# A helical minibinder against a Bacillota nucleotidyltransferase family protein

Target sequence: MDLQALFVQDEELMMILRIIAELGLQDSWLAAGTLRNYVWNVLSGKAGLIQASDLDVVFYDVNVSYAETLVLQQDLQQRYPAYQWEIKNQVYMHSHSPNTLPYQNARDAVSKYPERCTAIAARLNNDELELFLPYGDDDIVNFVVQPTPHFLADKKRMQVYRERLAKKDWQEKWPNLQLLDK

Starting binder sequence: RRRRRFSSLIEAIARFVRARIKFRRYLRDFDSGDGDDAAEALAALFREFRIARGAFEELARRGEVSRPDIRFLRFLMRQFFRFRRRFRRRDR

Structure prediction before any mutation:
């Protein structure tokens, strides 16, 4: 499966990427669960995006506060109410992962997410789709869930990974998922 | 009625926040970019700042924006005037 071709042919997804690009946020991407779930849904014979889909937008800007980010999110939610917009400045997200140093940019943060299949991002760069796939797409297209190297390297981070899997209802949505502990 | 005022306030704050982000990017690009295009873009952004500031001040007089939002606007204007001062020095 060619993820670039899959995403480019979806007019709704391309519209969403355009909306994100027009926000003008530095180092901004559609990322994580949005894109992972999209691919798993399409491979399962479902629509990649549904009404009220969670849209995970990440960016990296030391000069944008949490309060400013919430205002942008609320404005976007008002203008495009068909989706659930979440905008996260990656400058502040390292504190959510144990023993994690501050990130250097959005791609650095994405590479250090709990699961390799969640480490995926997309944006429009000069009106062309740019994909960031630090671990390739094999896990995503084969329904494999396994930790990133960053999470594997630390016992407390692996505890977070296992707790996330226990809380998520992913196997109800995608029964073919293979959840790996290592 | 109140819901329309809240929606208008969020819009005004969001426009101001986006103008601030755009202005900071011009400060960065100005140090590395074309002086003439930057000056024209700066004039357009200053005009946008004045409009957003007017909207914030109007809502503040009605008690519809907080004092932190107004202090934030003043901080941005100080950064803009510092940038303008450096820009004029380069033209001399």
């Amino acid at each position: 499966m060619d993820l670039q071709a899959l995403f480019v042919q979806d007019e709704e997804l391309m519209m969403i990427l355009r909306i994100i690009a027009e926000l003008g946020l530095q180092d901004s991407w559609l990322a994580a669960g949005t894109l992972r779930n999209y691919v798993w849904n399409v491979l399962s014979g479902k629509a990649g995006l549904i009404q009220a889909s969670d849209l995970d937008v990440v960016f990296y800007d030391v000069n944008v506060s949490y309060a400013e980010t919430l205002v942008l999110q609320q404005d976007l939610q008002q203008r495009y109410p068909a989706y659930q917009w979440e905008i996260k400045n990656q400058v502040y997200m390292h504190s959510h992962s144990p023993n994690t140093l501050p990130y250097q940019n959005a791609r650095d943060a994405v590479s250090k997410y709990p699961e390799r299949c969640t480490a995926i991002a997309a944006r429009l760069n000069n009106d062309e789709l740019e994909l960031f796939l630090p671990y390739g797409d094999d896990d995503i297209v084969n329904f494999v869930v396994q930790p990133t190297p960053h999470f594997l390297a630390d016992k407390k981070r692996m505890q977070v990974y296992r707790e996330r899997l226990a809380k998520k209802d992913w196997q109800e949505k995608w029964p073919n998922l293979q959840l790996l502990d290592k | 009625r109140r819901r329309r005022r809240f929606s208008s306030l969020i819009e005004a704050i969001a426009r101001f926040v986006r103008a601030r982000i755009k202005f900071r990017r011009y400060l960065r690009d100005f140090d590395s970019g074309d002086g003439d295009d930057a000056a024209e873009a700066l004039a357009a952004l200053f005009r946008e700042f004045r409009i957003a500031r007017g909207a914030f001040e109007e809502l503040a007089r009605r008690g519809e924006v907080s004092r932190p939002d107004i202090r934030f606007l003043r901080f941005l204007m100080r950064q803009f005037f510092r940038f303008r001062r450096r820009f004029r020095r380069r033209d001399r």

The target is a nucleotidyltransferase family protein from Bacillota, possibly represented here by a single domain. The site includes a helical face running from Ala67 to Gln78, the preceding loop around Asn63 and Val64, and a separate stretch from Glu22 to Gln26, where a helix gives way to a loop.

The 92-residue binder meets this site mainly through helix 1. Its Ile10, Ile13, Ala14, Val17 and Arg18 lie against the target helix, Arg20, Ile21 and Arg24 meet the Asn63 loop, and Arg25 and Arg28 reach target Gly24 and Gln26, respectively. From binder helix 3, Phe72 rests against target Glu68.

All structures and binding outcomes described here are computed, reflecting the predicted quality of the interface without support from experiment. Mutations are in the binder, and each mutant is compared with the parent sequence, meaning the best design up to that point.

## Helix 1 and the target's helical face

R20Y is computed to be strongly unfavorable. In the parent sequence, binder Arg20 forms a salt bridge with target Glu68 and a hydrogen bond to the backbone of target Asn63. With tyrosine, the binder cannot be placed reliably on the target. A neutral, rigid ring cannot form the salt bridge, which is a plausible cause, and the mutation is dropped.

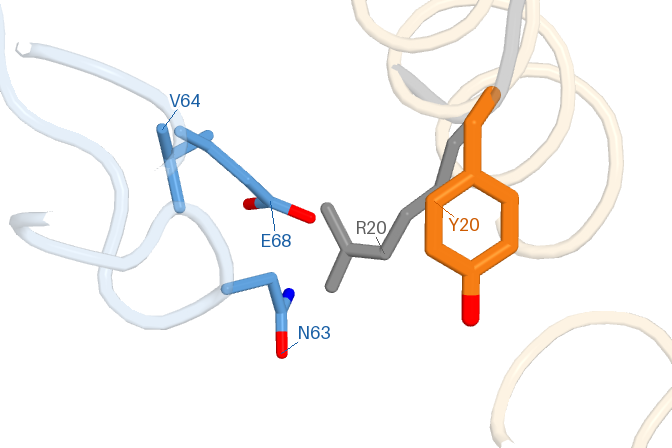
R20Y near target Asn63, Val64 and Glu68, with the old side chain in gray, the new one in orange and target residues in blue. These views use one predicted model apiece and draw its polar contacts as dashes; the discussion ignores those that don't recur across predictions.

With S8N, predicted affinity rises. Neither serine nor asparagine at this helix 1 position makes a lasting contact with the target. Farther along the helix, binder Arg18 gains a hydrogen bond to the backbone of target Leu23, so the benefit may be indirect, although the contacts do not show how it arises. This mutant becomes the parent sequence.

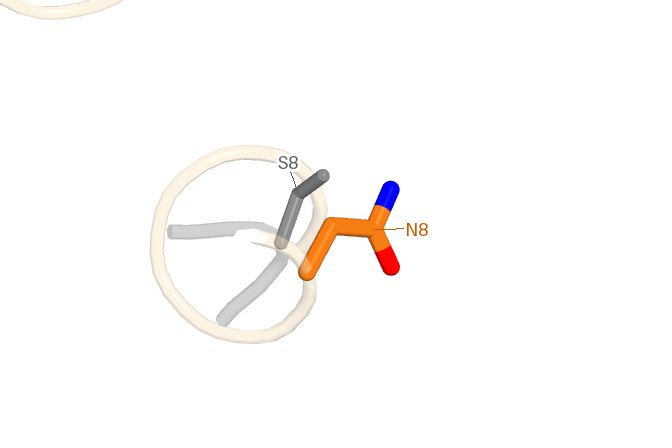
S8N, with no target residue near enough to be drawn.

The combination of E11A, A14S and R71E leaves predicted binding essentially unchanged. Binder position 11 only grazes target Asp75 with either side chain, and position 71, on helix 3, has no stable target partner before or after. Ser14 keeps the packing of Ala14 against Asp75 and adds a hydrogen bond to it, while binder Arg18 loses its hydrogen bonds to the backbone of target Glu22 and Leu23. The gain and losses may offset one another. The mutant is not carried forward.

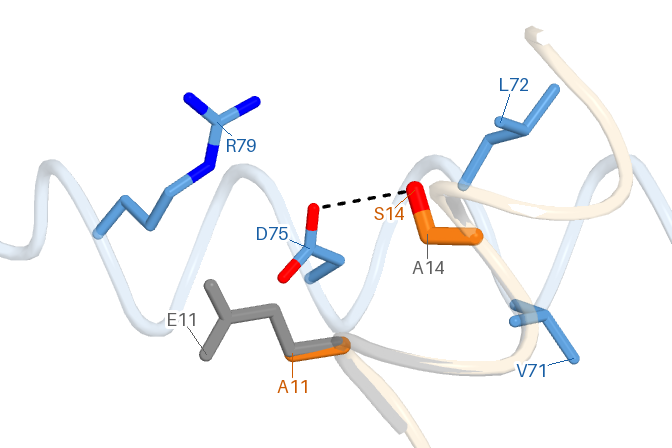
A14S and E11A beside target Val71, Leu72, Asp75 and Arg79.

Together, A14K, R18E and F75L are expected to reduce affinity sharply. The mutant has no dependable binding pose, so only the earlier contacts are informative. Binder Ala14 sits against target Asp75, and binder Phe75, on helix 3, against target Ala67. Arg18 hydrogen-bonds to the target backbone at Glu22 and Leu23 and lies along Leu23 and Leu72. Glutamate cannot donate those bonds and brings negative charge to an acidic site, while lysine may crowd position 14. No single mutation can be assigned the loss, and none is kept.

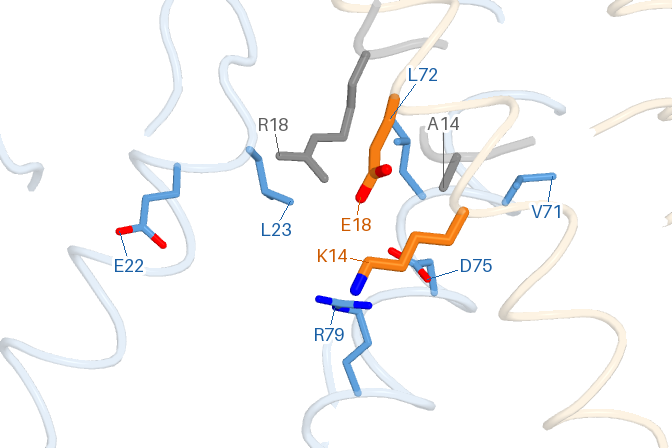
R18E and A14K laid onto the earlier design's pose, with target Glu22, Leu23, Val71, Leu72, Asp75 and Arg79.

Predicted binding is improved in the mutant carrying L9A, E11A and V17I. Binder position 9 has no persistent target contact in either form, and position 11 still only brushes target Asp75. Val17 contacts target Glu68 and Leu72, whereas Ile17, larger by one carbon, also reaches Val71. Fuller coverage of this largely nonpolar patch is a reasonable explanation, but V17I is not tested alone. All three mutations enter the parent sequence alongside S8N.

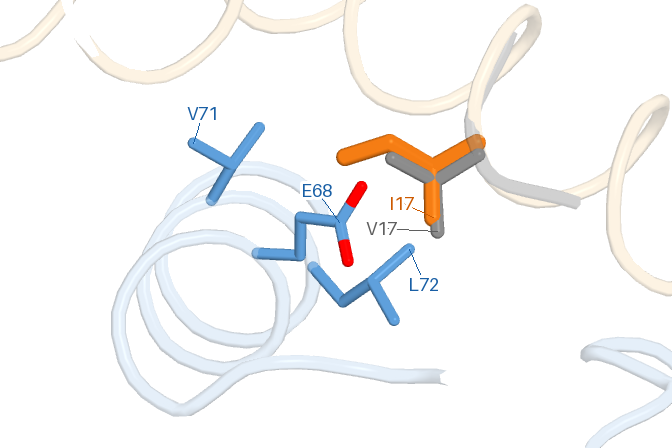
V17I with target Glu68, Val71 and Leu72.

## The Asn63 loop and adjoining helix

R24T has no appreciable effect on predicted affinity. Binder Arg24 both hydrogen-bonds to target Asn63 and rests against it, while the shorter threonine scarcely reaches it. That interaction therefore appears dispensable, as polar contacts exposed to water often are. The parent sequence retains Arg24.

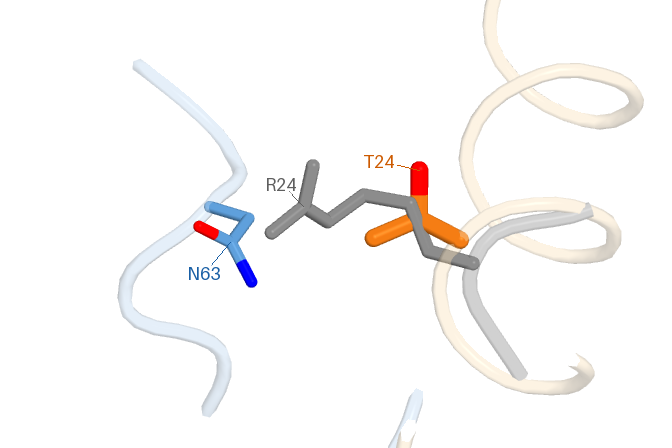
R24T next to target Asn63.

Predicted affinity falls steeply when A14I, R20H and I21K are combined, and no reliable complex is obtained. Isoleucine adds bulk where binder Ala14 meets target Asp75. Histidine, shorter than arginine and mostly neutral, is poorly suited to the salt bridge from position 20 to target Glu68. Lysine puts a charge where binder Ile21 covers the nonpolar target Val64. Any of these could contribute, and the set is discarded.

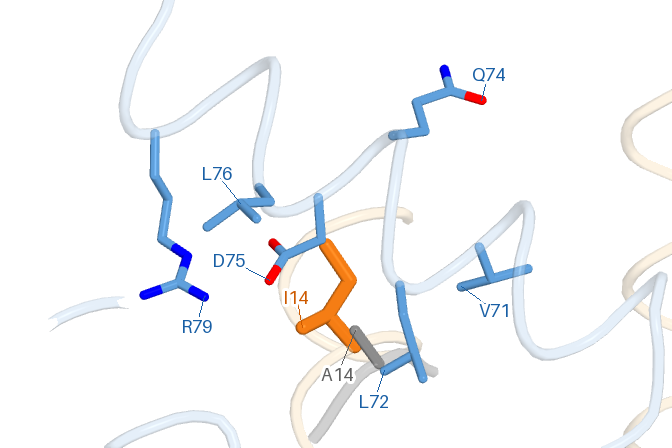
A14I superimposed on the earlier design's pose, with target Val71, Leu72, Gln74, Asp75, Leu76 and Arg79.

## Packing around Val71 and Gln74

The predicted effect of I10Q is strongly negative. Binder Ile10 lies against target Gln74 and Asp75, and the glutamine mutant has no well-defined placement. Although those target residues are polar, the carbon portions of their side chains offer a surface for packing, which a branched hydrophobic residue probably uses better than a flexible amide. Ile10 stays.

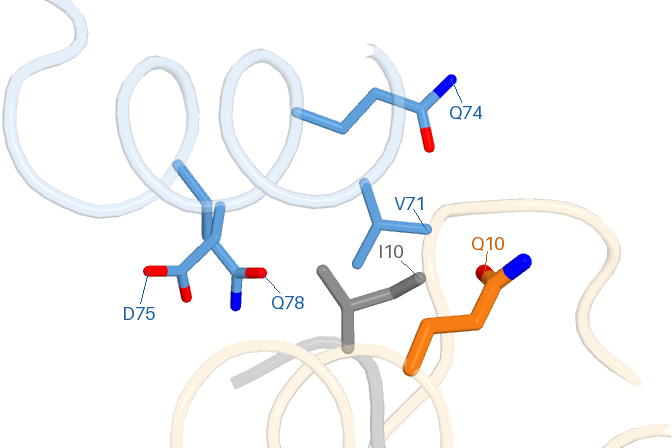
I10Q among target Val71, Gln74, Asp75 and Gln78.

I17L is expected to reduce affinity. Binder Leu17 touches target Glu68, Val71 and Leu72 just as Ile17 does, so the contacts alone do not explain the result. The two side chains are isomers, which suggests that branching close to the backbone fits this patch better. Isoleucine is retained.

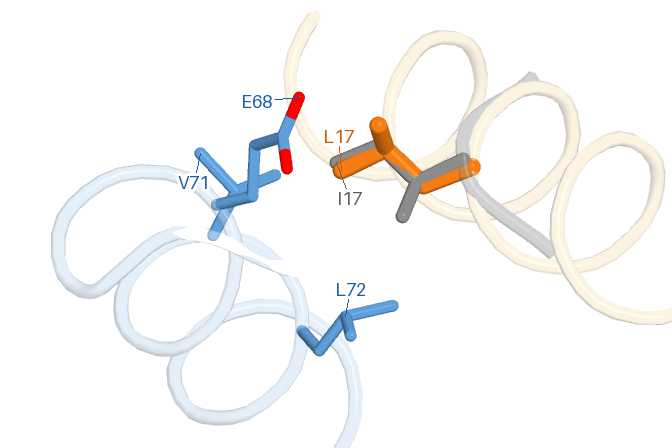
I17L facing target Glu68, Val71 and Leu72.

F6H is computed to be unfavorable. Near the start of binder helix 1, both rings make only glancing contact with target Gln74, and the mutant gains packing between binder Phe72 and target Glu68. Neither observation accounts for the decline. Phenylalanine may support the binder's own structure better than the more polar histidine, and it remains in place.

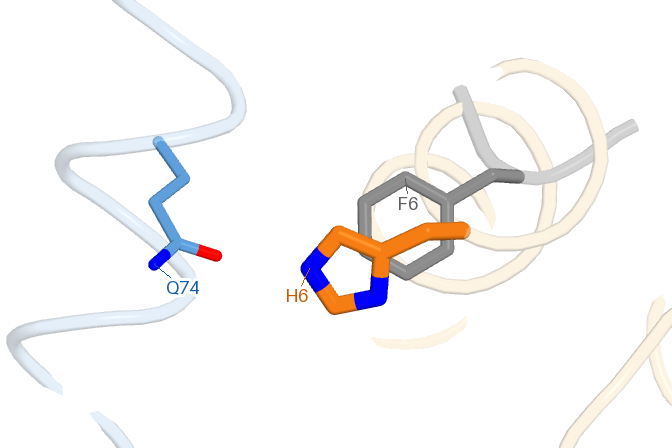
F6H near target Gln74.

## The flanks of the helical face

With F75Y, predicted binding is about the same. Binder Phe75 leans on target Ala67, whereas Tyr75 makes only a marginal contact with target Ser65. This helix 3 position evidently tolerates an added hydroxyl group, but the mutation is not adopted.

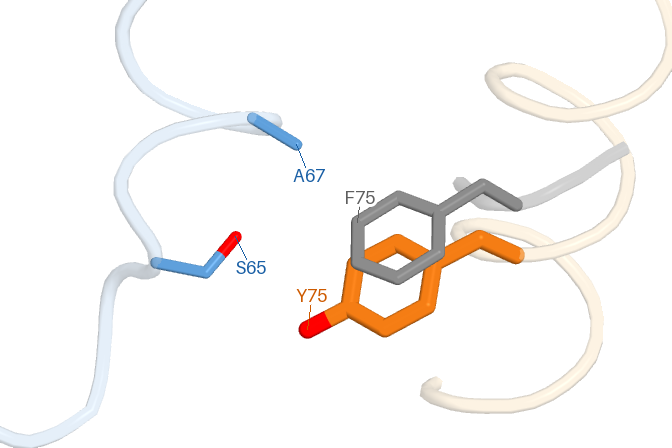
F75Y with target Ser65 and Ala67.

A11N is computed to be neutral. Binder Ala11 hardly meets target Asp75, and asparagine forms a hydrogen bond to it. As in the mutant containing Ser14, a new bond to Asp75 brings no predicted gain, perhaps because it merely replaces bonds to water. Ala11 is kept.

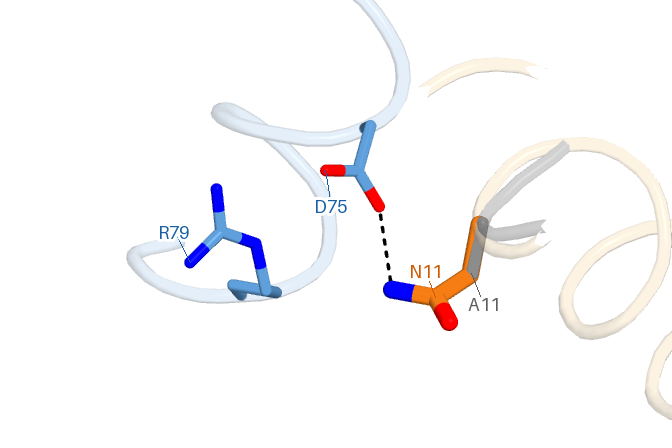
A11N beside target Asp75 and Arg79.

## Polar contacts at the loops and Glu68

Predicted affinity holds roughly steady with R28S. Binder Arg28 hydrogen-bonds to target Gln26, while serine makes no sustained contact with the target. This bond at the edge of the site seems to contribute little. The parent sequence stays as it is.

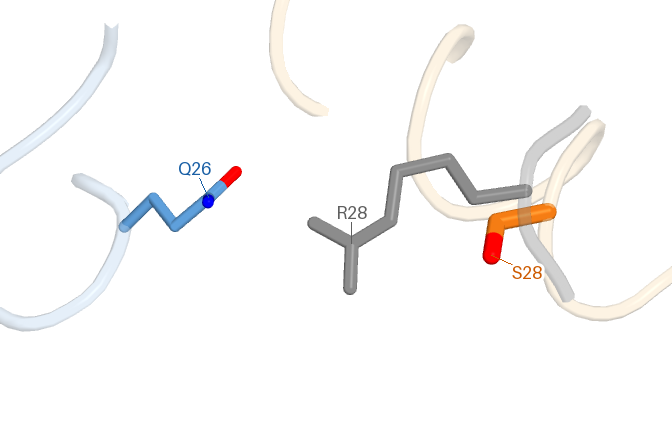
R28S near target Gln26.

R20K is expected to enhance affinity. Binder Lys20 preserves the salt bridge with target Glu68 but gives up the hydrogen bond to the Asn63 backbone, and binder Arg18 loses its bond to the backbone of target Leu23. Considered with the tyrosine mutant and the combination containing histidine, this suggests that positive charge facing Glu68 matters more than the bond to Asn63. The contacts do not reveal why lysine surpasses arginine. R20K joins the parent sequence.

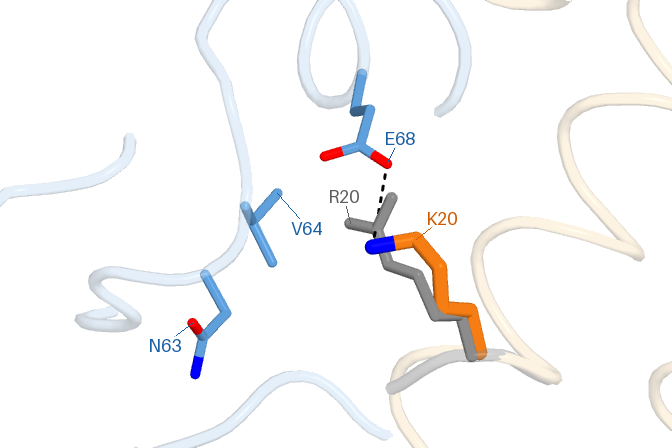
R20K with target Asn63, Val64 and Glu68.

For R25Q, the predicted effect is negative. Binder Arg25 hydrogen-bonds to the backbone of target Gly24, and glutamine finds no stable partner. Gly24 lies just past the end of a helix, where exposed carbonyl groups often suit a long, positively charged donor. Glutamine probably lacks the reach or the charge, and Arg25 is retained.

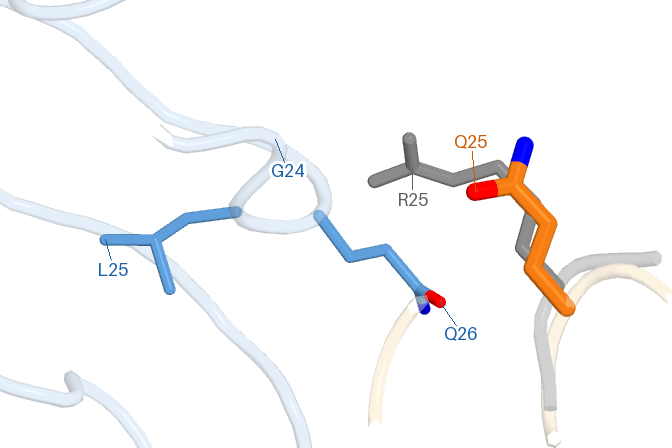
R25Q alongside target Gly24, Leu25 and Gln26.

## Helix 2, behind the binding face

Predicted binding is greatly reduced by A55G. Neither residue at this helix 2 position holds a contact with the target, yet packing is lost elsewhere: binder Ile10 from target Val71, binder Phe72 from target Leu70, and binder Leu76 from target Ala67. Glycine removes a methyl group and tends to destabilize helices, so it may loosen the fold that positions helices 1 and 3. The mutation is dropped.

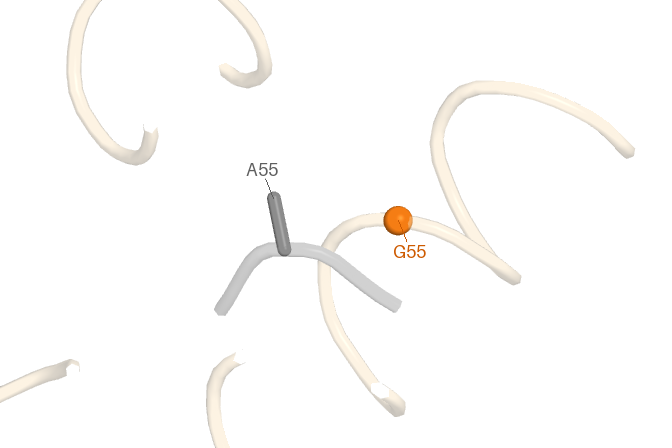
A55G, with no target residue close enough to be shown.

## The complete interface

The best design carries S8N, L9A, E11A, V17I and R20K. Its predicted binding is far better than that of the starting design, and its interface is modelled with confidence.

Final binder sequence: RRRRRFSNAIAAIARFIRAKIKFRRYLRDFDSGDGDDAAEALAALFREFRIARGAFEELARRGEVSRPDIRFLRFLMRQFFRFRRRFRRRDR

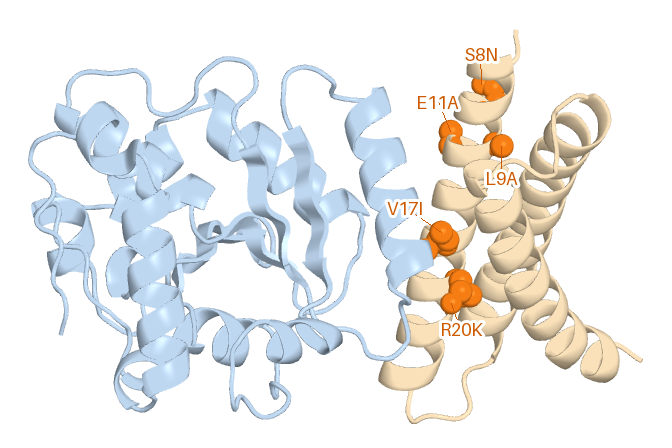
The whole final complex, with the target in pale blue, the binder in pale orange and side chains that differ from the start as orange spheres.

The predictions favor a hydrophobic stripe along binder helix 1. Ile10 covers target Val71, Gln74, Asp75 and Gln78; Ile13 meets Val71; Ile17 spans Glu68, Val71 and Leu72; and Ile21 rests on Val64. Isoleucine is preferred to glutamine at position 10 and even to leucine at position 17. Alanine or serine fits position 14, where larger residues appear only in unfavorable combinations. Helix 3 widens the surface, with Phe72 on target Ala67, Leu70 and Val71, Leu76 on Ala67, and Phe80 on Glu68.

Around that stripe, the predictions favor a positive residue, preferably lysine, at binder position 20 opposite target Glu68, and arginine at position 25 for the Gly24 backbone. Binder Arg18, which engages the Glu22 backbone and Leu72, is probably worth keeping, though it is never mutated alone. Positions 11, 24, 28 and 75 tolerate the substitutions tried, and extra hydrogen bonds to target Asp75 bring no computed benefit. The predictions disfavor making the stripe polar, removing the charge at position 20 or 25, replacing Phe6 with histidine, and placing glycine at position 55 in the supporting helix.